Client: The target is S-adenosylmethionine decarboxylase from Chloroflexota: MLVHLMLELYNIDRGILENEPLLRRVLTEYPDRVGMEKVSPVHLYDIETSNPLDAGMSGFVVIAQSHISLHAWPEYGEVDIDICSCKEFSQEDAIAYAKEIFQTDDVESHFVVRATRSLRPDEPDPARLEAALAARRKKATEVR

The starting minibinder is: SDDDEIAEIYAAIKQHLLRAFKEALKKNKDDGDDDDEAAKAYIIALRQLHRFYRRYFRGRRIFQ

Predicted structure:
Amino acid sequence: MLVHLMLELYNIDRGILENEPLLRRVLTEYPDRVGMEKVSPVHLYDIETSNPLDAGMSGFVVIAQSHISLHAWPEYGEVDIDICSCKEFSQEDAIAYAKEIFQTDDVESHFVVRATRSLRPDEPDPARLEAALAARRKKATEVR
Amino acid sequence: SDDDEIAEIYAAIKQHLLRAFKEALKKNKDDGDDDDEAAKAYIIALRQLHRFYRRYFRGRRIFQ
């Protein structure tokens, strides 16, 4: 079983979202908060794009069977946090930590559970993955 | 339930990208030099996927 907590935090001071040591600390500390062991260094990069409003830092750390990632959007005052784990963890504790670090109460969360072995129909297969990737490419084209 | 199905597909794509990254790391370990290129490619792809997901499938739309 794989659980996936997706957090979106809003109304964050851009100085927090541009604070590289702080964002690196988040990726360093989150595995302990969710009871997972880091198996990679923290990776954190300043991502520049053709639209400077979309620029910001993104990073991740690998844990056992999955990862924890973040994407900062300083021009929008937002951060996305993605916690994927093979173990259950306290969503409330994870959310509370994020709210404290990013100094905001404006949070939305989405929680997804994937069965990895229970009914094979939930496991991605090549055809389903190809369809999902094709839909992603089509949606991206429509944006342009 | 449509929102749940979309979130499940989104999560499955993220897992696929992570798997591709881990495969890239295995190839790079023979040289040991440039895990940053694989890691950066992975996180850039993931950033674009997050932007796409939020633009089309969230109630609070913030990206243009």

Consultant: Every structure and binding outcome here is a computational prediction, not a measurement.

Client: What does p.Leu18Phe/p.His50Ser do to the binder? Leu18 touches target Ser66, and binder His50 lies against target His71 and Asp80.

Consultant: It is predicted to improve binding and becomes the current lead. Phe18 spans target Val62, Ser66 and His67, while Ser50 hydrogen-bonds to target Asp80. Wider ring contact or the new bond may outweigh binder Tyr42's lost hydrogen bond to target His67.

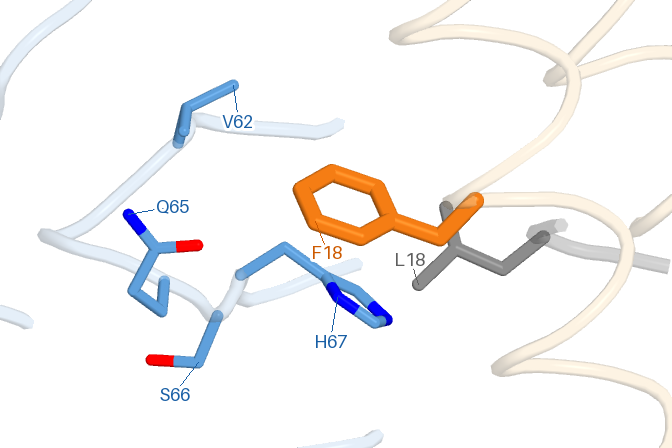
The swap p.Leu18Phe, old side chain gray and new orange, with target Val62, Ser66 and His67 in blue. Throughout, dashed lines are the polar contacts of just the one model drawn; the text counts only contacts that most of the models share.

Client: What about p.Phe18Met/p.Arg60Asp? It replaces that ring and an arginine grazing target Glu108.

Consultant: A predicted loss. The binder shifts, Met18 meets target Phe60 and His67, and Asp60 has no steady partner. Losing the ring or placing an acid near target Glu108 could be responsible.

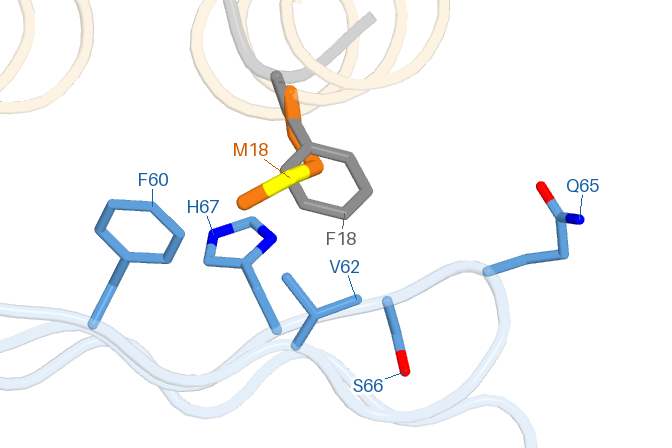
The swap p.Phe18Met with target Phe60, Val62, Ser66 and His67.

Client: And p.Gln15Arg/p.Arg19Leu? Gln15 touches target Leu2 and hydrogen-bonds to target His4; Arg19 brushes target Leu119, Arg120 and Pro121.

Consultant: The pair is predicted to be tolerated but is not kept. Arg15 loses the hydrogen bond and nears the like-charged target Arg114, while Leu19 stays peripheral. New salt bridges from binder Asp2 may compensate.

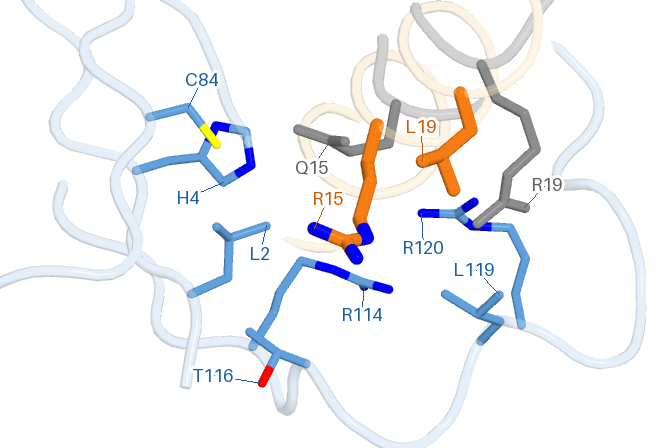
The swaps p.Gln15Arg/p.Arg19Leu with target Leu2, His4, Arg114 and Arg120.

Client: How does p.Arg47Ile fare? Arg47 touches target Ile47, Gly56, His71 and Trp73, and hydrogen-bonds to the target's Ser58 and backbone at Asp54, Ala55, Met57 and Ala72.

Consultant: It is expected to hurt. In a shifted pose, the isoleucine reaches only target Ile47 and Ser58. Its short, branched side chain probably fills the site poorly, and it cannot hydrogen-bond.

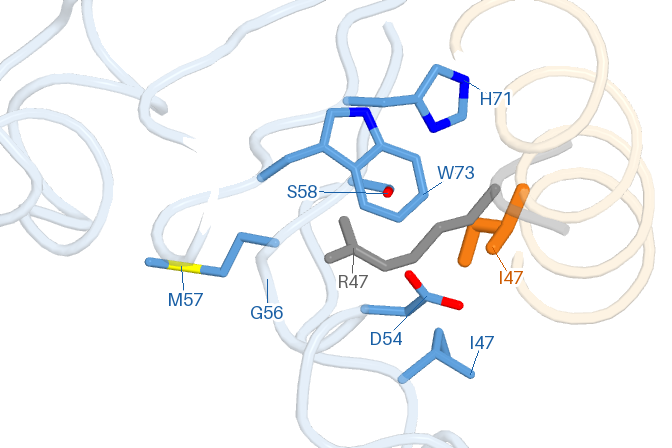
The swap p.Arg47Ile with target Ile47, Asp54, Ser58 and Trp73.

Client: Binder Ile6 has no steady contact. What happens with p.Ile6Tyr?

Consultant: The predicted effect is neutral, so the current lead stands. The pose moves and Tyr6 reaches target Arg136, apparently adding little.

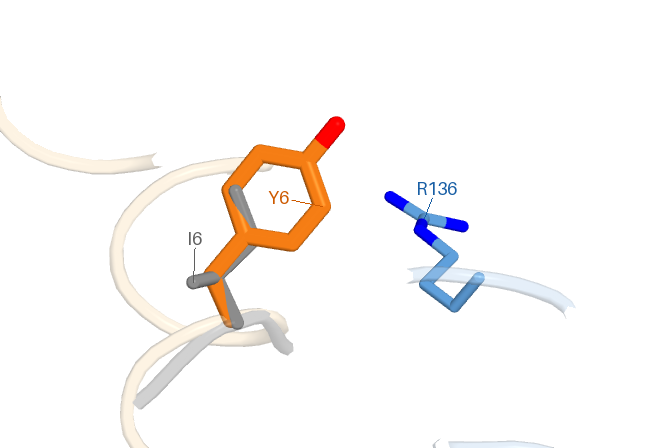
The swap p.Ile6Tyr by target Arg136, with the old binder overlaid on the new pose.

Client: And p.Phe18Asn/p.Tyr42Leu? Phe18 covers target Val62, Ser66 and His67, and Tyr42 rests on target Phe60.

Consultant: This mutant is predicted to impair binding. Asn18 hydrogen-bonds to target His67, but the binder shifts, Leu42 has no steady contact, and binder Ala39 leaves target His43 and Phe60. A polar bond seemingly cannot replace the aromatic packing.

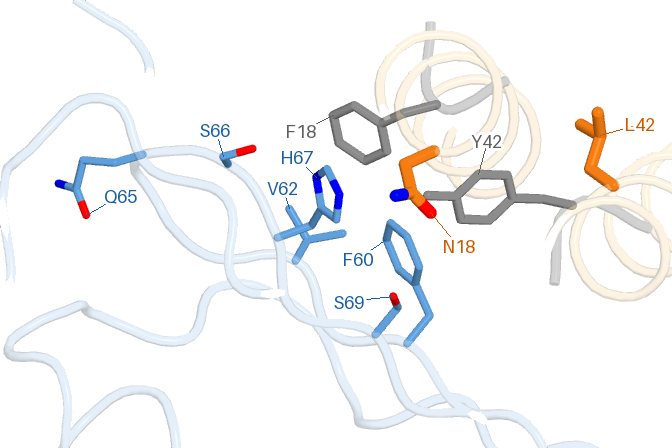
The swaps p.Phe18Asn/p.Tyr42Leu with target Phe60, Val62 and His67.

Client: What of p.Asp3Glu/p.Ser50Met/p.Arg54Leu? Asp3 has no steady partner, Ser50 bonds to target Asp80, and Arg54 forms a salt bridge with target Glu78.

Consultant: The predicted effect is negative. In an altered pose, Glu3 stays free, Met50 touches target His71 and Asp80, and Leu54 meets target Glu8. Trading polar partners for hydrophobic ones probably suits this acidic patch badly.

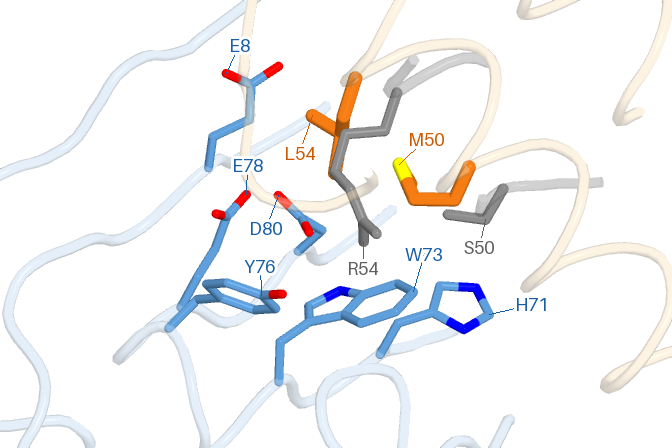
The swaps p.Ser50Met/p.Arg54Leu with target Glu8, His71, Glu78 and Asp80.

Client: How about p.Ile6Tyr/p.Arg19Phe? Ile6 is unengaged, and Arg19 skims the target loop around Leu119.

Consultant: It is predicted to be tolerated, without replacing the current lead. Tyr6 meets target Arg136 and Phe19 meets target Leu119, contacts that may be too peripheral to matter.

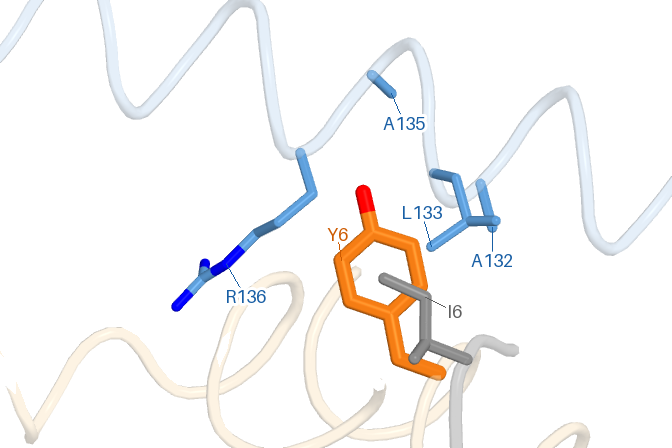
The swap p.Ile6Tyr with target Ala132, Leu133 and Arg136.

Client: And p.Arg47Met, replacing the arginine bonded to the target's backbone and Ser58?

Consultant: No real change is predicted, and arginine stays. The binder shifts, with Met47 against target Ile47, Ser58 and Trp73. The hydrogen bonds therefore seem dispensable here, perhaps because flexible methionine retains the tryptophan contact that isoleucine loses.

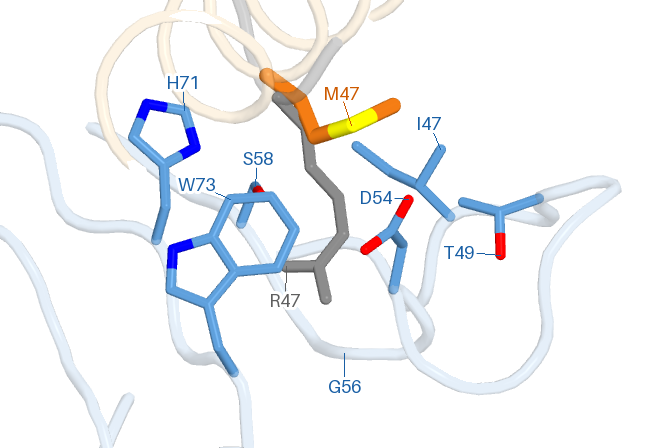
The swap p.Arg47Met with target Ile47, Ser58 and Trp73.

Client: Binder Leu46 grazes target His71. What does p.Leu46Met do?

Consultant: It is expected to be neutral and is not adopted. Met46 makes the same glancing contact, as befits a similar hydrophobic residue. New salt bridges from binder Asp2 and Glu5 bring no evident benefit.

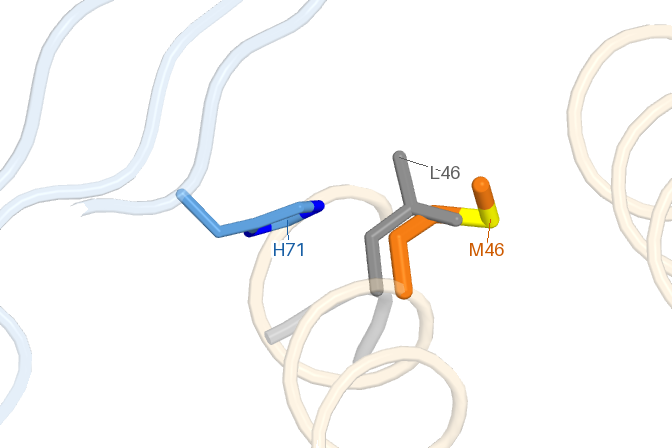
The swap p.Leu46Met beside target His71.

Client: And p.Asp3Ser/p.Glu5Asp/p.Arg60Lys? Asp3 and Glu5 lack steady contacts, and Arg60 just reaches target Glu108.

Consultant: These are predicted to be tolerated, though none is retained. The pose moves, Ser3 brushes target His110, Asp5 stays free and Lys60 lies against target Tyr10. Preserving the charges at binder positions 5 and 60 may limit the effect.

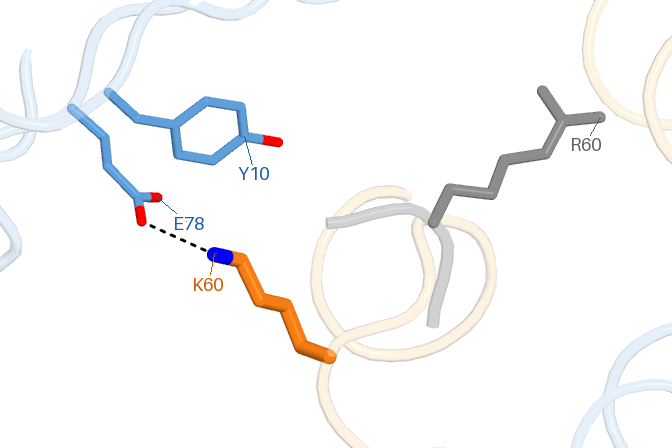
The swap p.Arg60Lys with target Tyr10 and Glu78, the old binder overlaid on the new pose.

Client: What about p.Arg51His? Arg51 touches target Trp73 and forms a salt bridge with target Asp54.

Consultant: Predicted binding is about the same, so Arg51 remains. His51 touches both residues without the salt bridge, suggesting that this charge pair is not essential.

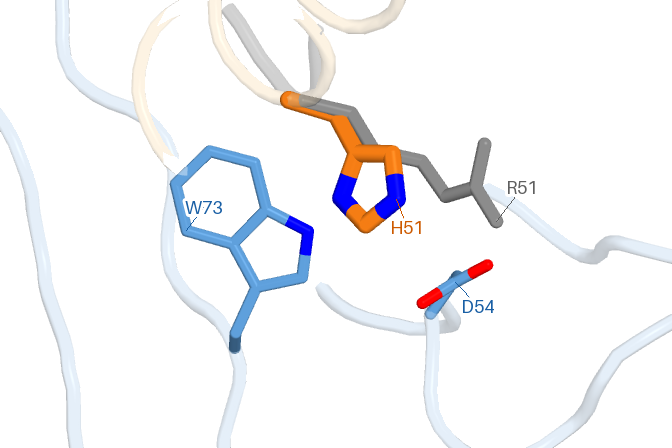
The swap p.Arg51His with target Asp54 and Trp73.

Client: How does p.Arg19Phe/p.Ala39Trp/p.Arg47Leu fare? Arg19 skims its target loop, Ala39 sits against target His43, Tyr45 and Phe60, and Arg47 bonds to the target backbone.

Consultant: It is predicted to be severely damaging. Phe19 and Trp39 have no steady contacts, Leu47 moves toward target Phe60, and binder Phe21 and Tyr42 both leave that residue. Tryptophan may be too bulky for alanine's space, though its effect cannot be separated from the other swaps.

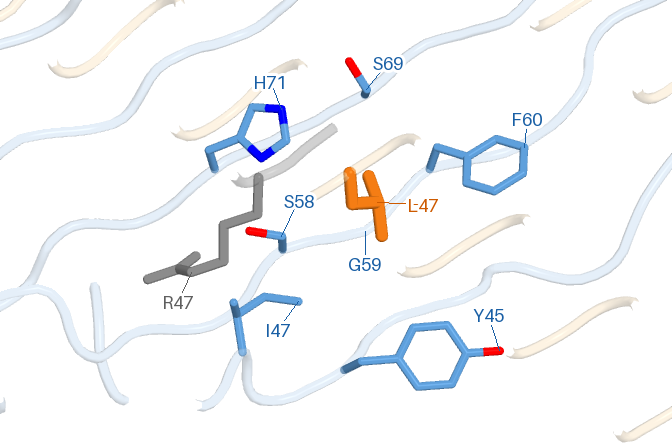
The swap p.Arg47Leu with target Ser58, Gly59, Phe60 and His71.

Client: And p.Arg54Asn, at the arginine paired with target Glu78?

Consultant: The predicted effect is neutral, leaving the current lead in place. After a shift, Asn54 hydrogen-bonds to target Asp80, so one polar interaction plausibly substitutes for another.

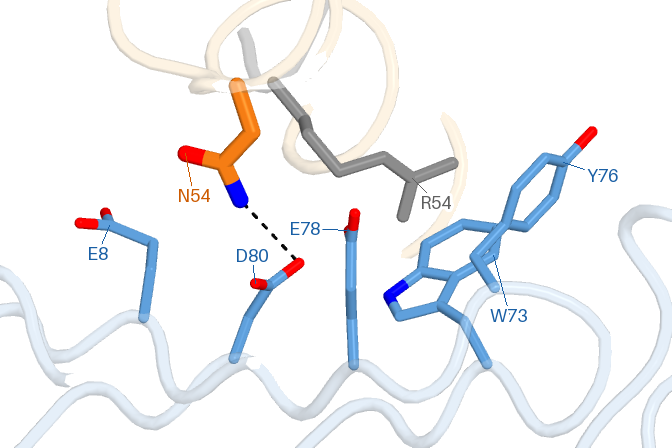
The swap p.Arg54Asn with target Glu8, Glu78 and Asp80.

Client: What of p.Asp2Val/p.Ile6Phe/p.Lys14Tyr? Of these, only Lys14 has a steady contact, a salt bridge to target Asp82.

Consultant: The mutant is predicted to be tolerated and is not carried forward. Val2 and Phe6 stay free, while Tyr14 hydrogen-bonds to target His67 and Ser69. That may only offset losing the salt bridge and, as the binder moves, some packing against target Tyr45 and Ile47.

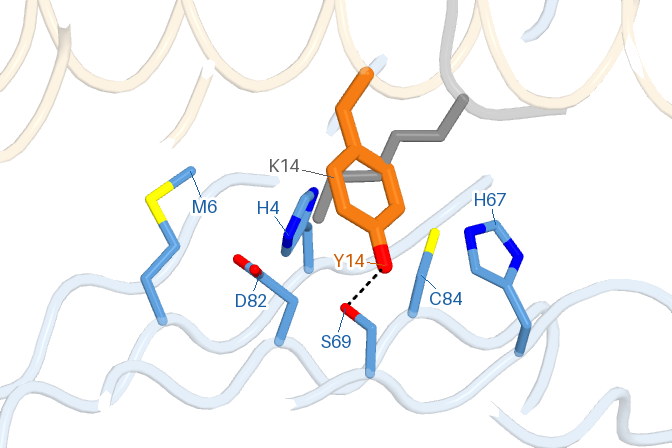
The swap p.Lys14Tyr with target His4, His67, Ser69 and Asp82.

Client: And p.Arg19Glu/p.Leu46Trp/p.Ser50Met? Arg19 and Leu46 touch the target lightly, and Ser50 bonds to target Asp80.

Consultant: It is expected to hurt. Glu19 is unengaged, Trp46 contacts target His67, His71 and Asp82, and Met50 meets target Asp80 without a hydrogen bond. Both mutants carrying Met50 are predicted losses, which casts suspicion on it, though neither isolates it.

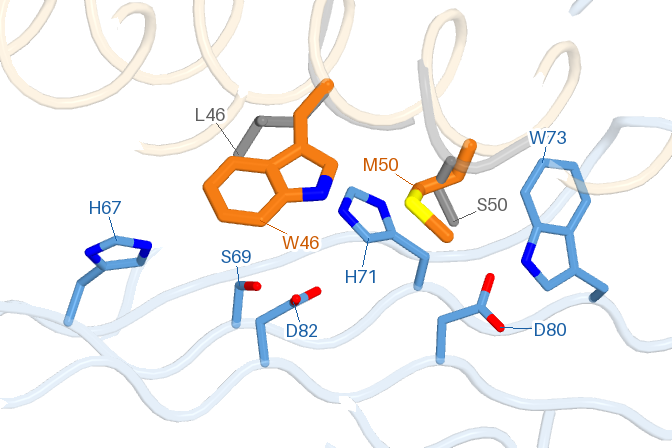
The swaps p.Leu46Trp/p.Ser50Met with target His67, His71, Asp80 and Asp82.

Client: Binder Asp4 has no steady partner. What does p.Asp4Gln do?

Consultant: It is predicted to be advantageous and joins the current lead. Gln4 hydrogen-bonds to the backbone of target Phe111, and the shifted first helix gains contacts with target Pro124, Leu129 and Arg136. The neutral amide, which can donate a hydrogen bond, may help anchor this end.

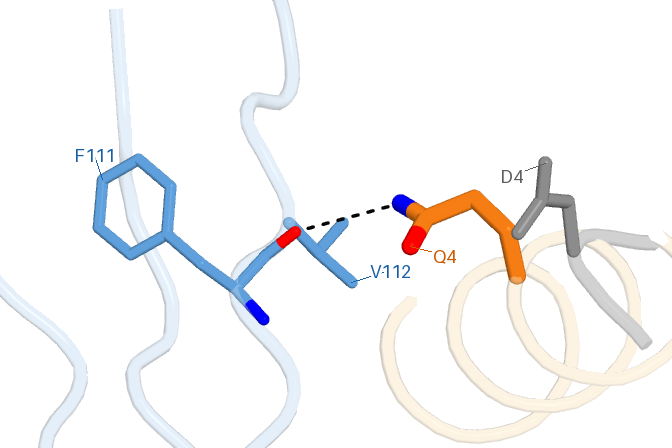
The swap p.Asp4Gln with target Phe111 and Val112.

Client: How about p.Phe18Tyr/p.Arg54His/p.Phe57Trp? Phe18 covers its usual patch, Arg54 now engages target Glu8, Leu9, Tyr10, Glu78 and Asp80, and Phe57 touches target His110.

Consultant: No net change is predicted, so none is kept. Tyr18 bonds to the backbone of target Ser66, His54 bonds to target Asp80, and Trp57 meets target Leu133 and Arg136. These may balance losses such as the salt bridge to target Glu78.

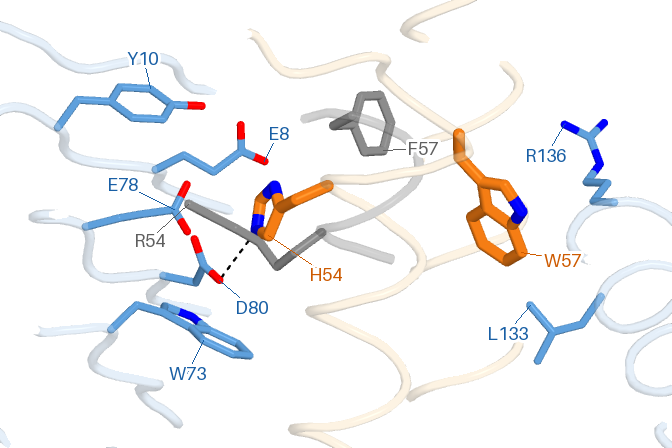
The swaps p.Arg54His/p.Phe57Trp with target Glu8, Asp80, Leu133 and Arg136.

Client: And p.Asp2Thr/p.Ala12Glu/p.Phe57Leu? Asp2 touches target Arg136, Ala12 grazes target Arg114 and Pro124, and Phe57 rests on target His110.

Consultant: A predicted gain, making this the current lead. Thr2 keeps the same neighbor, Glu12 forms salt bridges with target Arg117 and Arg128, and Leu57 meets target Glu8. Binder Tyr53 also gains a hydrogen bond to target His110. Charge pairing is a plausible reason, but no swap is isolated.

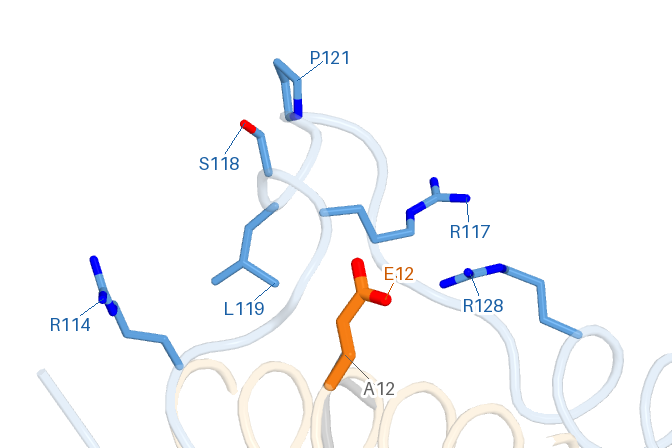
The swap p.Ala12Glu with target Arg117, Leu119 and Arg128.

Client: Which design is best overall?

Consultant: That one, with a large predicted gain over the start. It carries p.Asp2Thr/p.Asp4Gln/p.Ala12Glu/p.Leu18Phe/p.His50Ser/p.Phe57Leu: STDQEIAEIYAEIKQHLFRAFKEALKKNKDDGDDDDEAAKAYIIALRQLSRFYRRYLRGRRIFQ

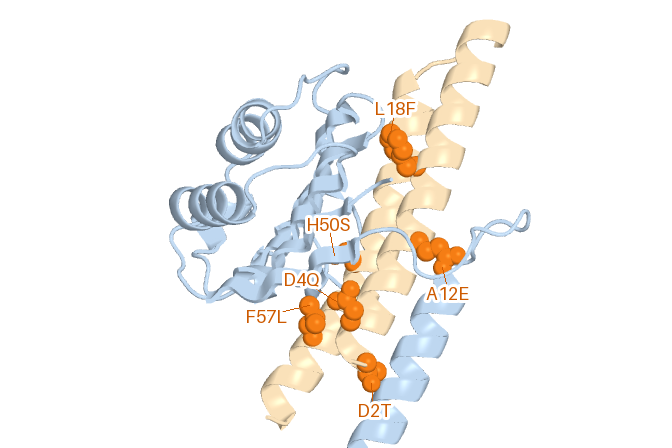
The final complex, target pale blue and binder pale orange, with side chains that differ from the start as orange spheres.

Client: What does this target want from a binder?

Consultant: The predictions favor hydrophobic packing beside well-matched polar groups. An aromatic residue at binder position 18 covers the area around target His67, while binder Phe21, Ala39, Tyr42 and Ile43 gather on target Phe60. Binder position 47 suits a long, flexible arginine or methionine that reaches target Trp73.

Facing target Glu78 and Asp80, the predictions favor hydrogen-bond donors, such as binder Ser50 and Arg54. On the first helix they favor Gln4 against the target backbone and, less certainly, Glu12 by the target's arginines.

They disfavor isoleucine at binder position 47. Combined swaps also caution against bulk at 39, losing the rings at 18 and 42, hydrophobic residues at 50 and 54, and an acid at 60. Extra contacts alone, as at binder positions 6 and 19, need not improve predicted binding.